# Redesigning a minibinder against a Chlamydiia DUF6314 protein

The target was a DUF6314 domain-containing protein from Chlamydiia, and the sequence used may represent just one domain of it.

Target sequence: MKADDLKGKWKIKRVVCHPEGAQKSSMRGSGYFHLLNASELLYQEHLWHETENHDLLFASKAYRYIFKEEELEIYFHQEENNRLFLTLPMKRKMTGTALCREDHYHLLWEWVNRDKFLTRYTVKGTNKDYIIESEFRRCVE

The site lay mostly on beta strands, and the starting design was a minibinder of 71 residues.

Starting sequence: MVVNYDGIRLRNLEVREEGGEWVFELEVSPNDDEDNPTRVEVRVKADLSLEEAFERMKRIVRELAHPMTGA

In silico complex, binder last:
């Protein structure tokens, strides 16, 4: 897996599951992997949701992806120093864990094919208990 | 302006009324402001008072945006 495998625009469908509340919320939008050099991507996503009351939420976030010899490192994108979020061994089905303060993250990343991958975050902590499932589909120009 | 509730921190909160809606623009993070914030815009119908709209905005953020603050 190389940075070029992710480069470009992806359509996102996301579901946030709150197990204790039995609540599920769906979001959709786009993700963009911008190639900075042969081993580094800037990832930006923009997602939205319309509630039953026709309220709207728009959310955006950015990460830095750095490709090492055998692993992908994902960093929070910050003004001064990017902080490592988690590390994934590069293969078809990748898993990684992170501890951010008191929150435990488990990421499962599965390539379906060259144009589709799935992610699942399981997040547990003091004020977080949810599962985030995302489907990424490559946009073809 | 900084708002804290339920382990959620809202920063740079601005609100305006536009086209029959309350528009909230903010950054959402865990209580630690060193994390990578999620940029958020929430639009709520202006038939609510600002106080009611603010409480609805906080619920929407908790349900949809807060989960993104580490993902």
């Amino acid at each position: 897996m190389k940075a070029d495998d992710l480069k470009g625009k992806w359509k996102i469908k996301r579901v946030v599951c709150h197990p204790e509340g039995a609540q599920k919320s769906s979001m959709r939008g786009s993700g963009y992997f911008h190639l900075l050099n042969a081993s580094e991507l800037l990832y930006q996503e923009h997602l939205w949701h319309e509630t039953e009351n026709h309220d709207l939420l728009f959310a955006s976030k950015a990460y830095r992806y750095i490709f090492k010899e055998e692993e992908l490192e994902i960093y929070f994108h910050q003004e001064e120093n990017n902080r490592l979020f988690l590390t994934l061994p590069m293969k078809r089905k990748m898993t990684g864990t992170a501890l951010c303060r008191e929150d435990h993250y488990h990421l499962l990343w599965e390539w379906v094919n060259r144009d589709k991958f799935l992610t699942r975050y399981t997040v547990k902590g003091t004020n977080k208990d949810y599962i985030i499932e995302s489907e990424f589909r490559r946009c073809v120009e | 302006m900084v708002v804290n509730y339920d382990g959620i921190r809202l920063r740079n909160l601005e609100v305006r009324e536009e086209g029959g809606e309350w528009v909230f623009e903010l950054e959402v993070s865990p209580n630690d402001d060193e994390d990578n914030p999620t940029r958020v815009e929430v639009r709520v119908k202006a038939d609510l008072s600002l106080e009611e709209a603010f409480e609805r905005m906080k619920r929407i953020v908790r349900e949809l945006a807060h989960p993104m603050t580490g993902a």

One binder strand paired with the target's Leu56, Phe58 and Ser60. A helix lay across the target's Leu57, His49 and Val16, while loops reached toward its Lys61, Arg83 and Arg101.

All structures and binding outcomes here were predicted by computer, not measured. Each candidate added substitutions to the parent, meaning the best design so far. Substituted positions always belong to the binder.

## Ile60Leu, His66Pro and Pro67His

In the helix, Ile60 touched the target's Thr51, Asp55 and Leu57, His66 its Asn127 and Lys128, and Pro67 its Val16, Tyr130 and Ile132. With these substitutions, predicted binding was better, and the candidate became the parent.

The pose shifted. Leu60 let go of Asp55, and Pro66 took over Val16 and Tyr130. His67 settled against the target's Arg14 to Val16, Ser26 and Met27, hydrogen bonding to Arg14 and Ser25. Histidine's flat, polar ring plausibly suited this mixed surface, though no substitution was tested alone.

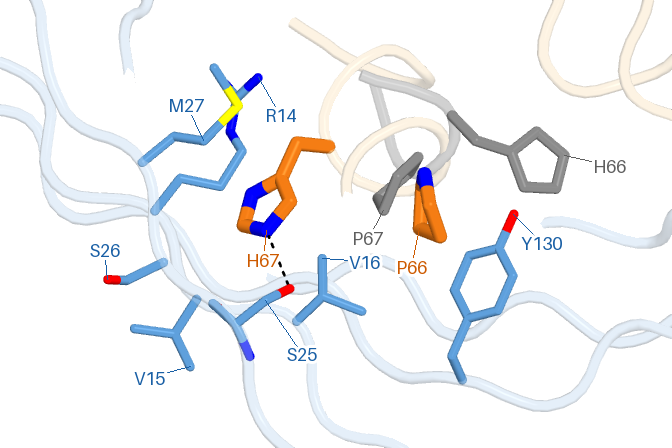
Pro67His and His66Pro near the target's Val16, Ser25 and Tyr130, with the old binder overlaid on the new pose (old side chains gray, new ones orange, target residues blue). Here and below, any dashes link polar atoms that lie close in one sampled model; a bond that most other predictions lack is treated as absent in the text.

## Val42Leu, Leu60Phe and His67Tyr

Val42 and Leu60 both rested on the target's Leu57, and His67 bonded to its Ser25. Swapping in the larger residues gave a much weaker predicted binder.

Leu42 kept Leu57, but Phe60 lost it. Tyr67 met the target's Val16, His18 and Tyr130 without histidine's hydrogen bonds. Either lost interaction could have contributed.

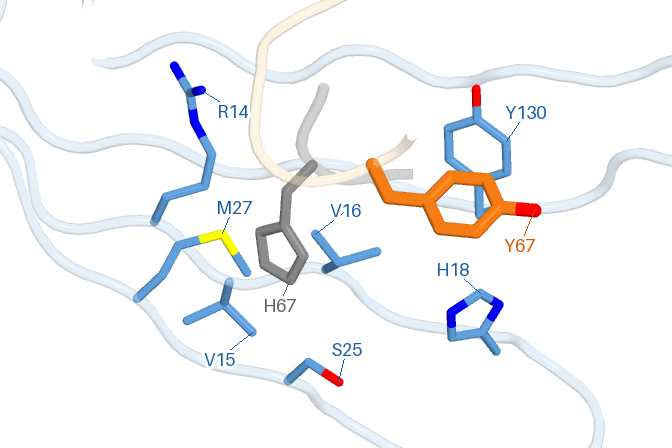
His67Tyr beside the target's Val16, His18, Ser25 and Tyr130.

## Asp35Ser, Asn36His and Leu64Lys

Asp35 formed a salt bridge with the target's Arg83, Asn36 touched its Lys61 and Phe76, and Leu64 sat against its Met27, His49 and Leu57. This variant's interface was predicted to bind far worse.

Ser35 traded the salt bridge for a hydrogen bond, and His36 kept the old partners. Lys64 bonded to the target's Ser25 but left Met27. Placing a charge in that largely hydrophobic patch was a likely cost.

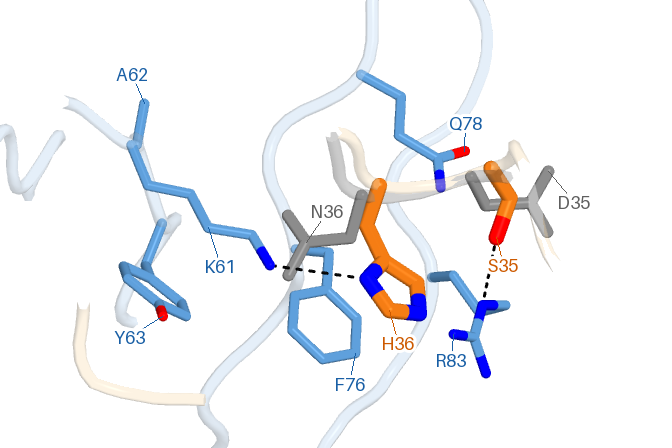
Asn36His and Asp35Ser near the target's Lys61, Phe76 and Arg83.

## Arg56Tyr, Glu63Asn and Pro66Leu

Arg56 paired with the target's Asp55, Glu63 grazed its Ser25, and Pro66 touched its Val16 and Tyr130. Modelled recognition of the target was much poorer than in the parent.

Tyr56 hydrogen bonded to the target's Asn53 and Asp55, Asn63 had no lasting partner, and Leu66 kept only Tyr130. Losing the salt bridge or proline's rigid fit may have mattered.

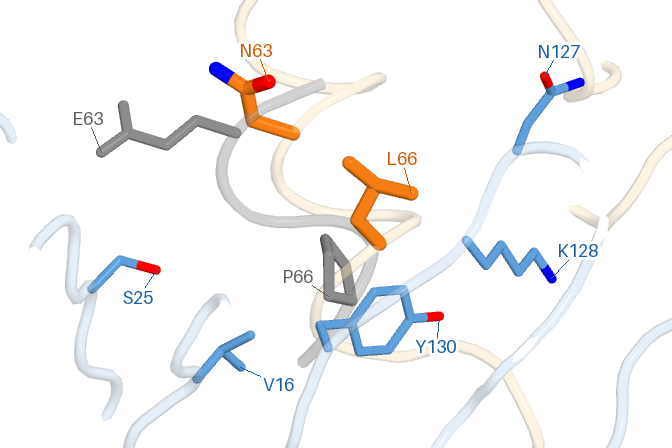
Pro66Leu and Glu63Asn near the target's Val16, Ser25 and Tyr130.

## Glu18Asp, Leu60Ile and His67Pro

Glu18 made no stable target contact, Leu60 touched the target's Thr51 and Leu57, and His67 bonded to its Arg14 and Ser25. After these substitutions, two of them reversions, predicted affinity was lower.

Asp18 stayed out of the interface and Ile60 regained the target's Asp55. Pro67 reached only its Val16 and Ile132, and Pro66 lost Val16. The missing histidine network seemed the likeliest cause.

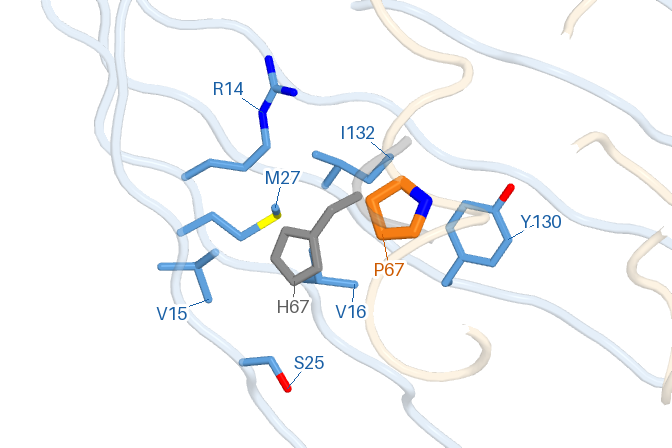
His67Pro beside the target's Val16, Ser25 and Ile132.

## Gly7Asp and Glu41Asp

Gly7 brushed the target's Lys128, while Glu41, in the pairing strand, lay against its Phe58 and bonded to it backbone to backbone. The computed outcome was no real change in binding.

Asp7 remained peripheral and Asp41 kept both interactions, as might be expected when pairing depends on main-chain atoms.

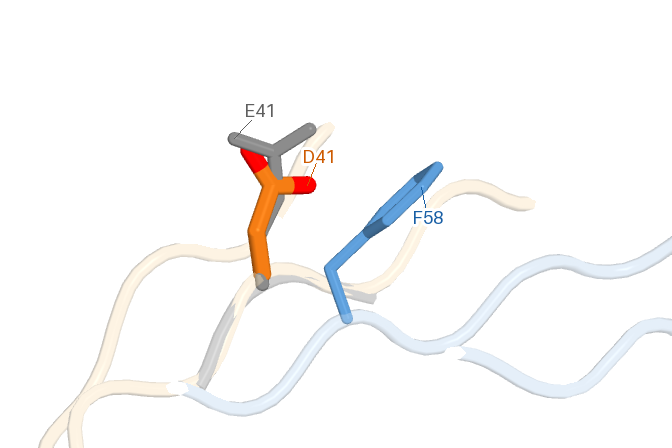
Glu41Asp beside the target's Phe58.

## Arg43Lys and Glu63Asp

Arg43 paired with the backbone of the target's Leu56, and Glu63 only skimmed its Ser25. With both substitutions, predicted binding was comparable to the parent's.

Lys43 preserved the pairing and also reached the target's Phe58, while Asp63 stayed marginal. Both kept their charge, which probably limited any disturbance.

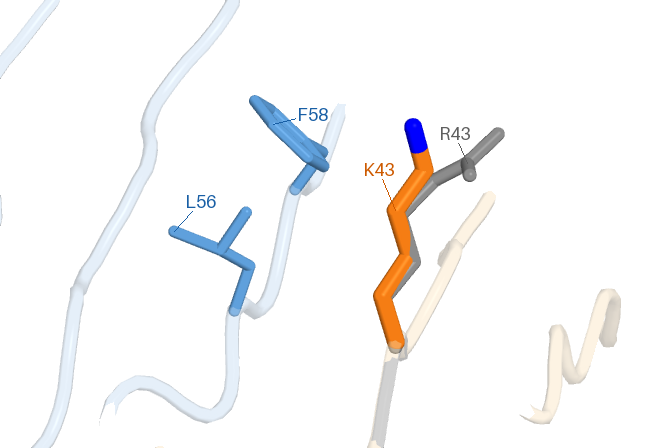
Arg43Lys beside the target's Leu56 and Phe58.

## Asp35Thr, Glu41His and Lys45Tyr

Asp35 bonded to the target's Gln78 and Arg83, Glu41 paired with its Phe58, and Lys45 grazed its His54 and Asp55. The swaps left a design expected to bind much like the parent.

His41 held the pairing and Tyr45 leaned on His54. Thr35 kept the backbone bond to Gln78 but lost the Arg83 salt bridge, suggesting that this bridge was dispensable.

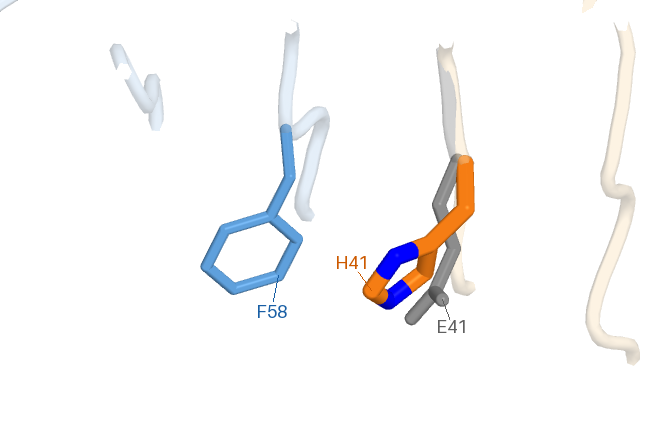
Glu41His beside the target's Phe58.

## Gly7Ile, Asp35Gly and Asn36Asp

Gly7 lay near the target's Lys128, Asp35 engaged its Gln78 and Arg83, and Asn36 its Lys61 and Phe76. The modelled interface bound about as well as before.

Ile7 gained the target's Asn127 and Lys128, Gly35 largely withdrew, and Asp36 retained only Phe76. Either the loop contacts counted for little or Ile7 offset their loss.

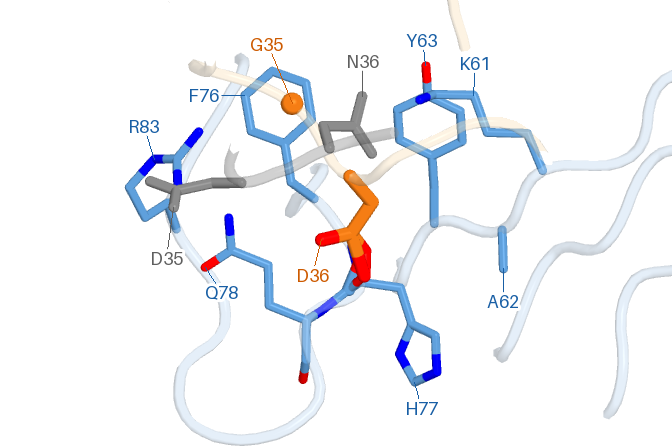
Asn36Asp and Asp35Gly near the target's Lys61, Phe76, Gln78 and Arg83.

## Gly7Glu, His67Arg and Thr69Phe

Gly7 was peripheral and His67 bonded to the target's Arg14 and Ser25. In the binder's tail, Thr69 touched the target's Tyr105 and Ile132, with a backbone bond to its Tyr63. Predicted recognition was poorer than in the parent.

The pose shifted, and Glu7 found no steady partner. Arg67 touched only the target's Val16 and Tyr130, while Phe69 moved to its Glu45, Leu47 and Ala59 to Lys61. Once again, replacing His67 accompanied a loss, although the displaced tail may have shared the blame.

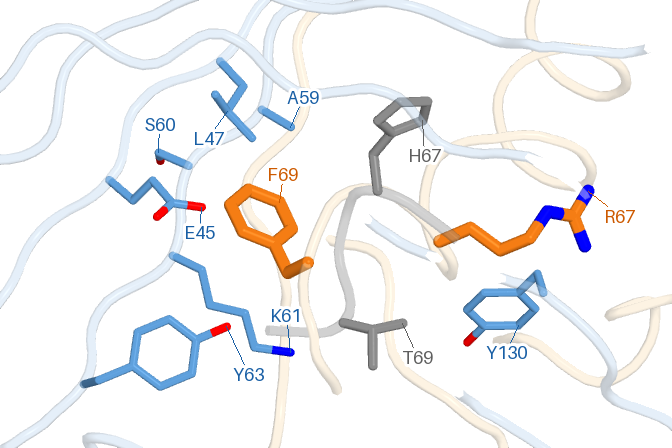
His67Arg and Thr69Phe near the target's Leu47, Lys61, Tyr63 and Tyr130.

## Asp6Gln and Glu41Lys

Asp6 lay at the fringe of the target's Lys128, and Glu41 paired with its Phe58. After these substitutions, computed affinity was essentially the same.

Gln6 had no regular contact, and Lys41 kept the pairing despite the reversed charge. Charge at 41 therefore seemed unimportant.

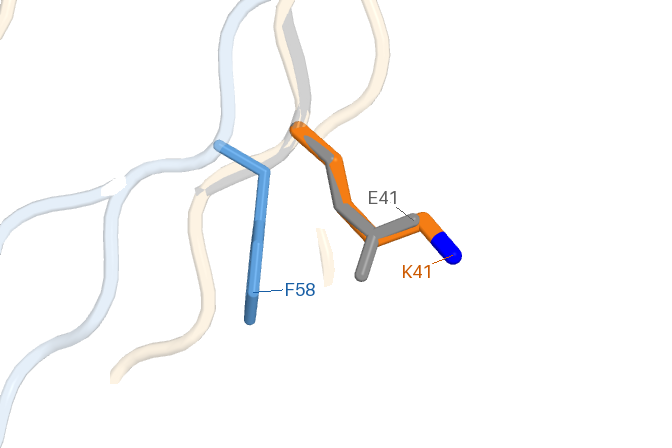
Glu41Lys beside the target's Phe58.

## Glu41Met, Leu60Ile and Thr69Arg

Glu41 met the target's Phe58, Leu60 its Thr51 and Leu57, and Thr69 its Tyr63, Tyr105 and Ile132. The predicted result was no appreciable change in binding.

Met41 and Ile60 kept the old contacts. Arg69 retained the Tyr63 bond and reached the target's Phe76, Phe85 and Tyr105, though repulsion from its nearby Lys61 may have cancelled any benefit. The tolerance of Ile60 here pointed further toward His67Pro as the cause of the earlier reversions' loss.

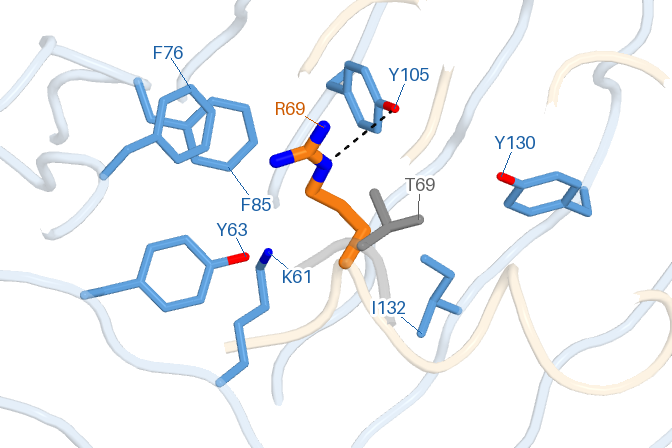
Thr69Arg among the target's Lys61, Tyr63, Phe85 and Tyr105.

## Val61Leu and Leu64Val

Val61 grazed the target's Leu57, and Leu64 spanned its Met27, His49 and Leu57. With these substitutions, binding was predicted to be poorer.

Leu61 remained marginal, while Val64 no longer reached Met27. Valine was probably too short for this patch, though an effect of Leu61 inside the binder could not be excluded.

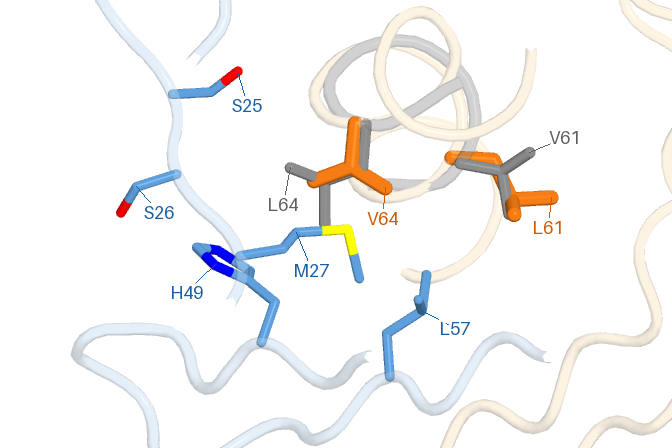
Leu64Val and Val61Leu near the target's Met27, His49 and Leu57.

## Asp32Glu and Thr69Pro

Asp32 touched the target's Arg101, and Thr69 its Tyr63, Tyr105 and Ile132. Swapping both produced a binder predicted to match the parent.

Glu32 lost its contact. Pro69 kept the Tyr63 bond and nestled among the target's Arg14, Phe85, Tyr121 and Ile132. The gains and losses may have balanced.

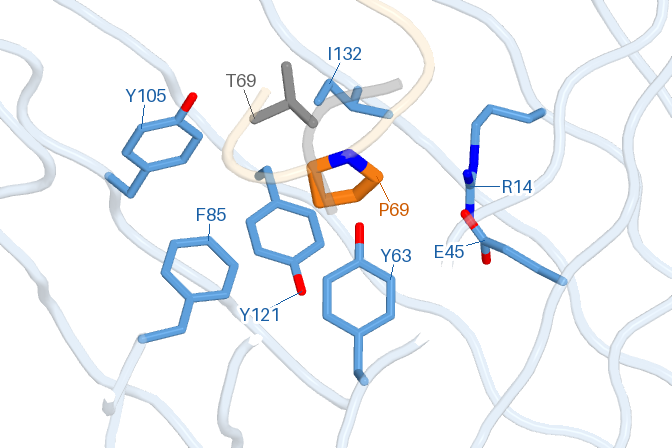
Thr69Pro among the target's Tyr63, Phe85, Tyr121 and Ile132.

## Thr69Val and Ala71Phe

Thr69 lay against the target's Tyr105 and Ile132, while the terminal Ala71 touched its Tyr43, Tyr63 and Tyr65 and bonded to its Tyr121. This interface was predicted to bind better, and the candidate became the parent.

Val69 kept the Tyr63 bond and contacted the target's Phe85, Tyr121 and Ile132, a hydrophobic setting that plausibly favored a methyl over threonine's hydroxyl. Phe71 relocated, forming backbone hydrogen bonds with the target's Arg101, Tyr105 and Lys128. The binder's Asp33 also gained a salt bridge to Arg101. Since proline at 69 had made similar contacts without a net gain, valine's packing may not have been the whole explanation.

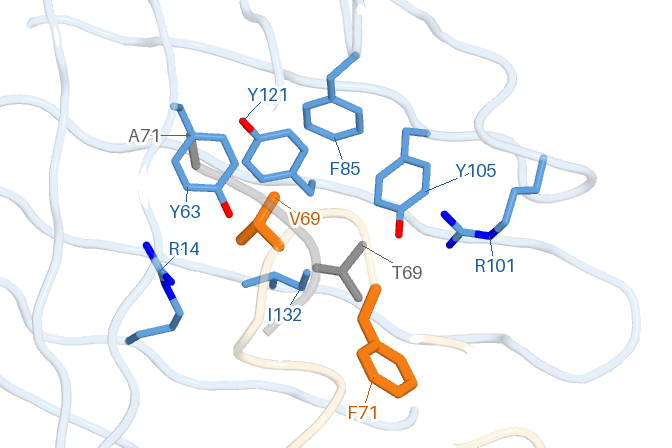
Ala71Phe and Thr69Val near the target's Phe85, Arg101, Tyr105 and Ile132, with the old binder overlaid on the new pose.

## Arg56Lys and Leu64Met

Arg56 formed a salt bridge with the target's Asp55, and Leu64 covered its Met27, His49 and Leu57. Modelled recognition was about equal to the new parent's.

Lys56 preserved the bridge, and Met64 kept leucine's partners while adding the target's Ser25. A positive charge and a long nonpolar side chain, respectively, appeared sufficient.

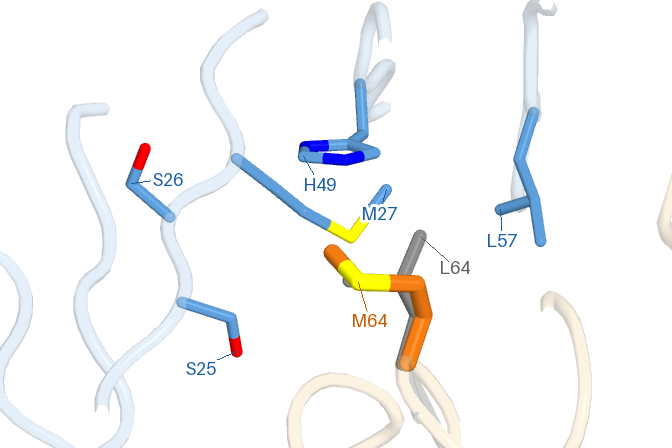
Leu64Met beside the target's Ser25, Met27, His49 and Leu57.

## Asn36Lys, Glu41Trp and Val44Tyr

Asn36 bonded to the target's Lys61 and touched its Phe76, Glu41 paired with its Phe58, and Val44 met its Asp55. After these substitutions, expected affinity was far lower.

Lys36 brought a positive charge close to the target's Arg83, making repulsion a plausible cause. Trp41 and Tyr44 kept the old contacts, but their bulk might also have strained the strand.

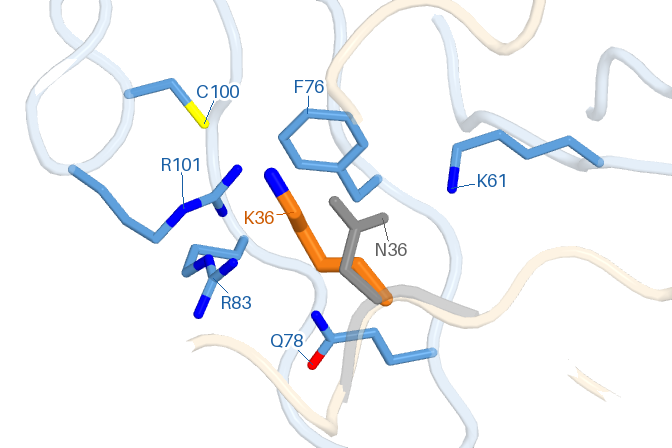
Asn36Lys near the target's Lys61, Phe76 and Arg83.

## Pro30Leu, Asp33Glu and Arg43Trp

Pro30 touched the target's Arg101, Asp33 formed salt bridges with its Arg83 and Arg101, and Arg43 paired with its Leu56. The computed outcome was a loss of binding.

Trp43 maintained the pairing, its side chain now against the target's Phe58. Leu30 left Arg101 and Glu33 made neither salt bridge, suggesting that loop geometry mattered as well as charge.

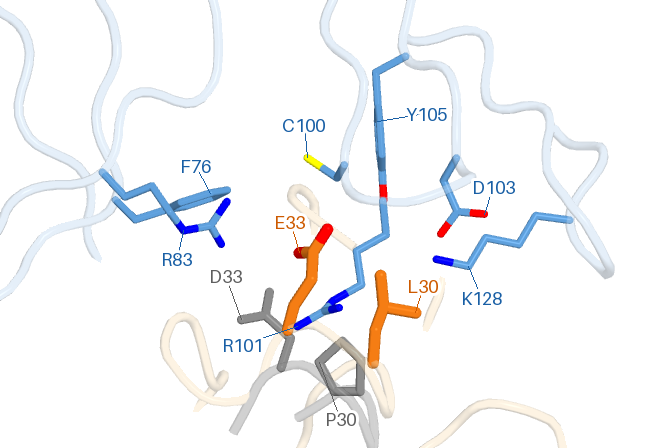
Asp33Glu and Pro30Leu near the target's Arg83, Arg101 and Lys128.

## Asn36Gln and Phe71Met

Asn36 engaged the target's Lys61 and Phe76, and Phe71's backbone bonded to its Arg101, Tyr105 and Lys128. With these substitutions, predicted binding was comparable.

Gln36 retained both partners. Met71 kept only the Lys128 bond, and the binder's Asp33 lost its bridge to Arg101, so neither the aromatic ring nor that particular bridge seemed essential.

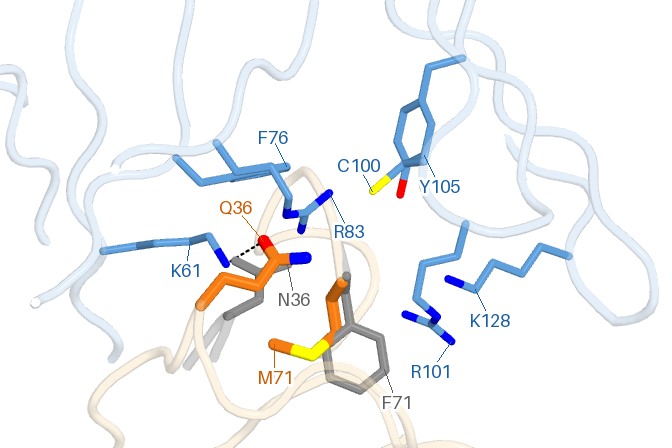
Asn36Gln and Phe71Met near the target's Lys61, Phe76, Arg101 and Lys128.

## The best design

The best design carried Ile60Leu, His66Pro, Pro67His, Thr69Val and Ala71Phe. It was predicted to bind far better than the start, with a confidently modelled interface.

Final sequence: MVVNYDGIRLRNLEVREEGGEWVFELEVSPNDDEDNPTRVEVRVKADLSLEEAFERMKRLVRELAPHMVGF

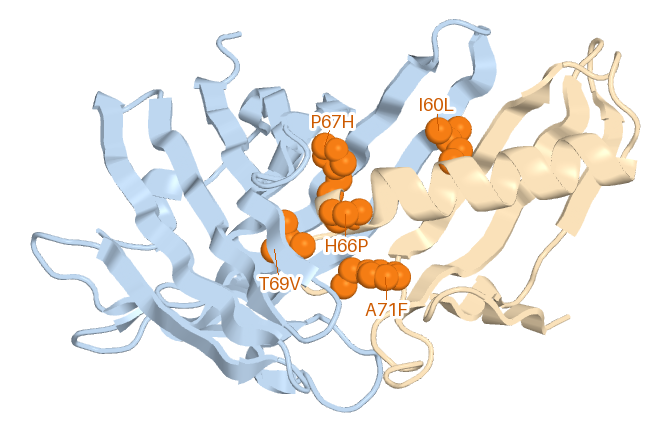
The final complex, with the target pale blue, the binder pale orange and side chains that differ from the start as orange spheres.

## What this target wants

The predictions favored a binder whose residues 39, 41 and 43 paired with the backbone of the target's Ser60, Phe58 and Leu56. Side chains at 41 varied freely among acidic, basic and nonpolar types, although tryptophan at 41 or 43 appeared only in losing candidates.

In the helix, they favored histidine at 67 against the target's Ser25, with proline at 66 beside it. Position 64 suited leucine or methionine, nonpolar and long enough to reach the target's Met27. Position 60 suited leucine or isoleucine, and 56 a positive charge facing the target's Asp55.

In the tail, the preferred combination was valine at 69, against the target's Phe85, Tyr121 and Ile132, and phenylalanine or methionine at 71. Near the target's Arg83 and Arg101, the predictions favored keeping Pro30 and Asp33, with an amide or aspartate at 36.

Because substitutions came in groups, the warnings remain inferences. The predictions argued against replacing His67, shortening or charging position 64, putting phenylalanine at 60 or 69, and placing lysine at 36 beside the target's basic residues.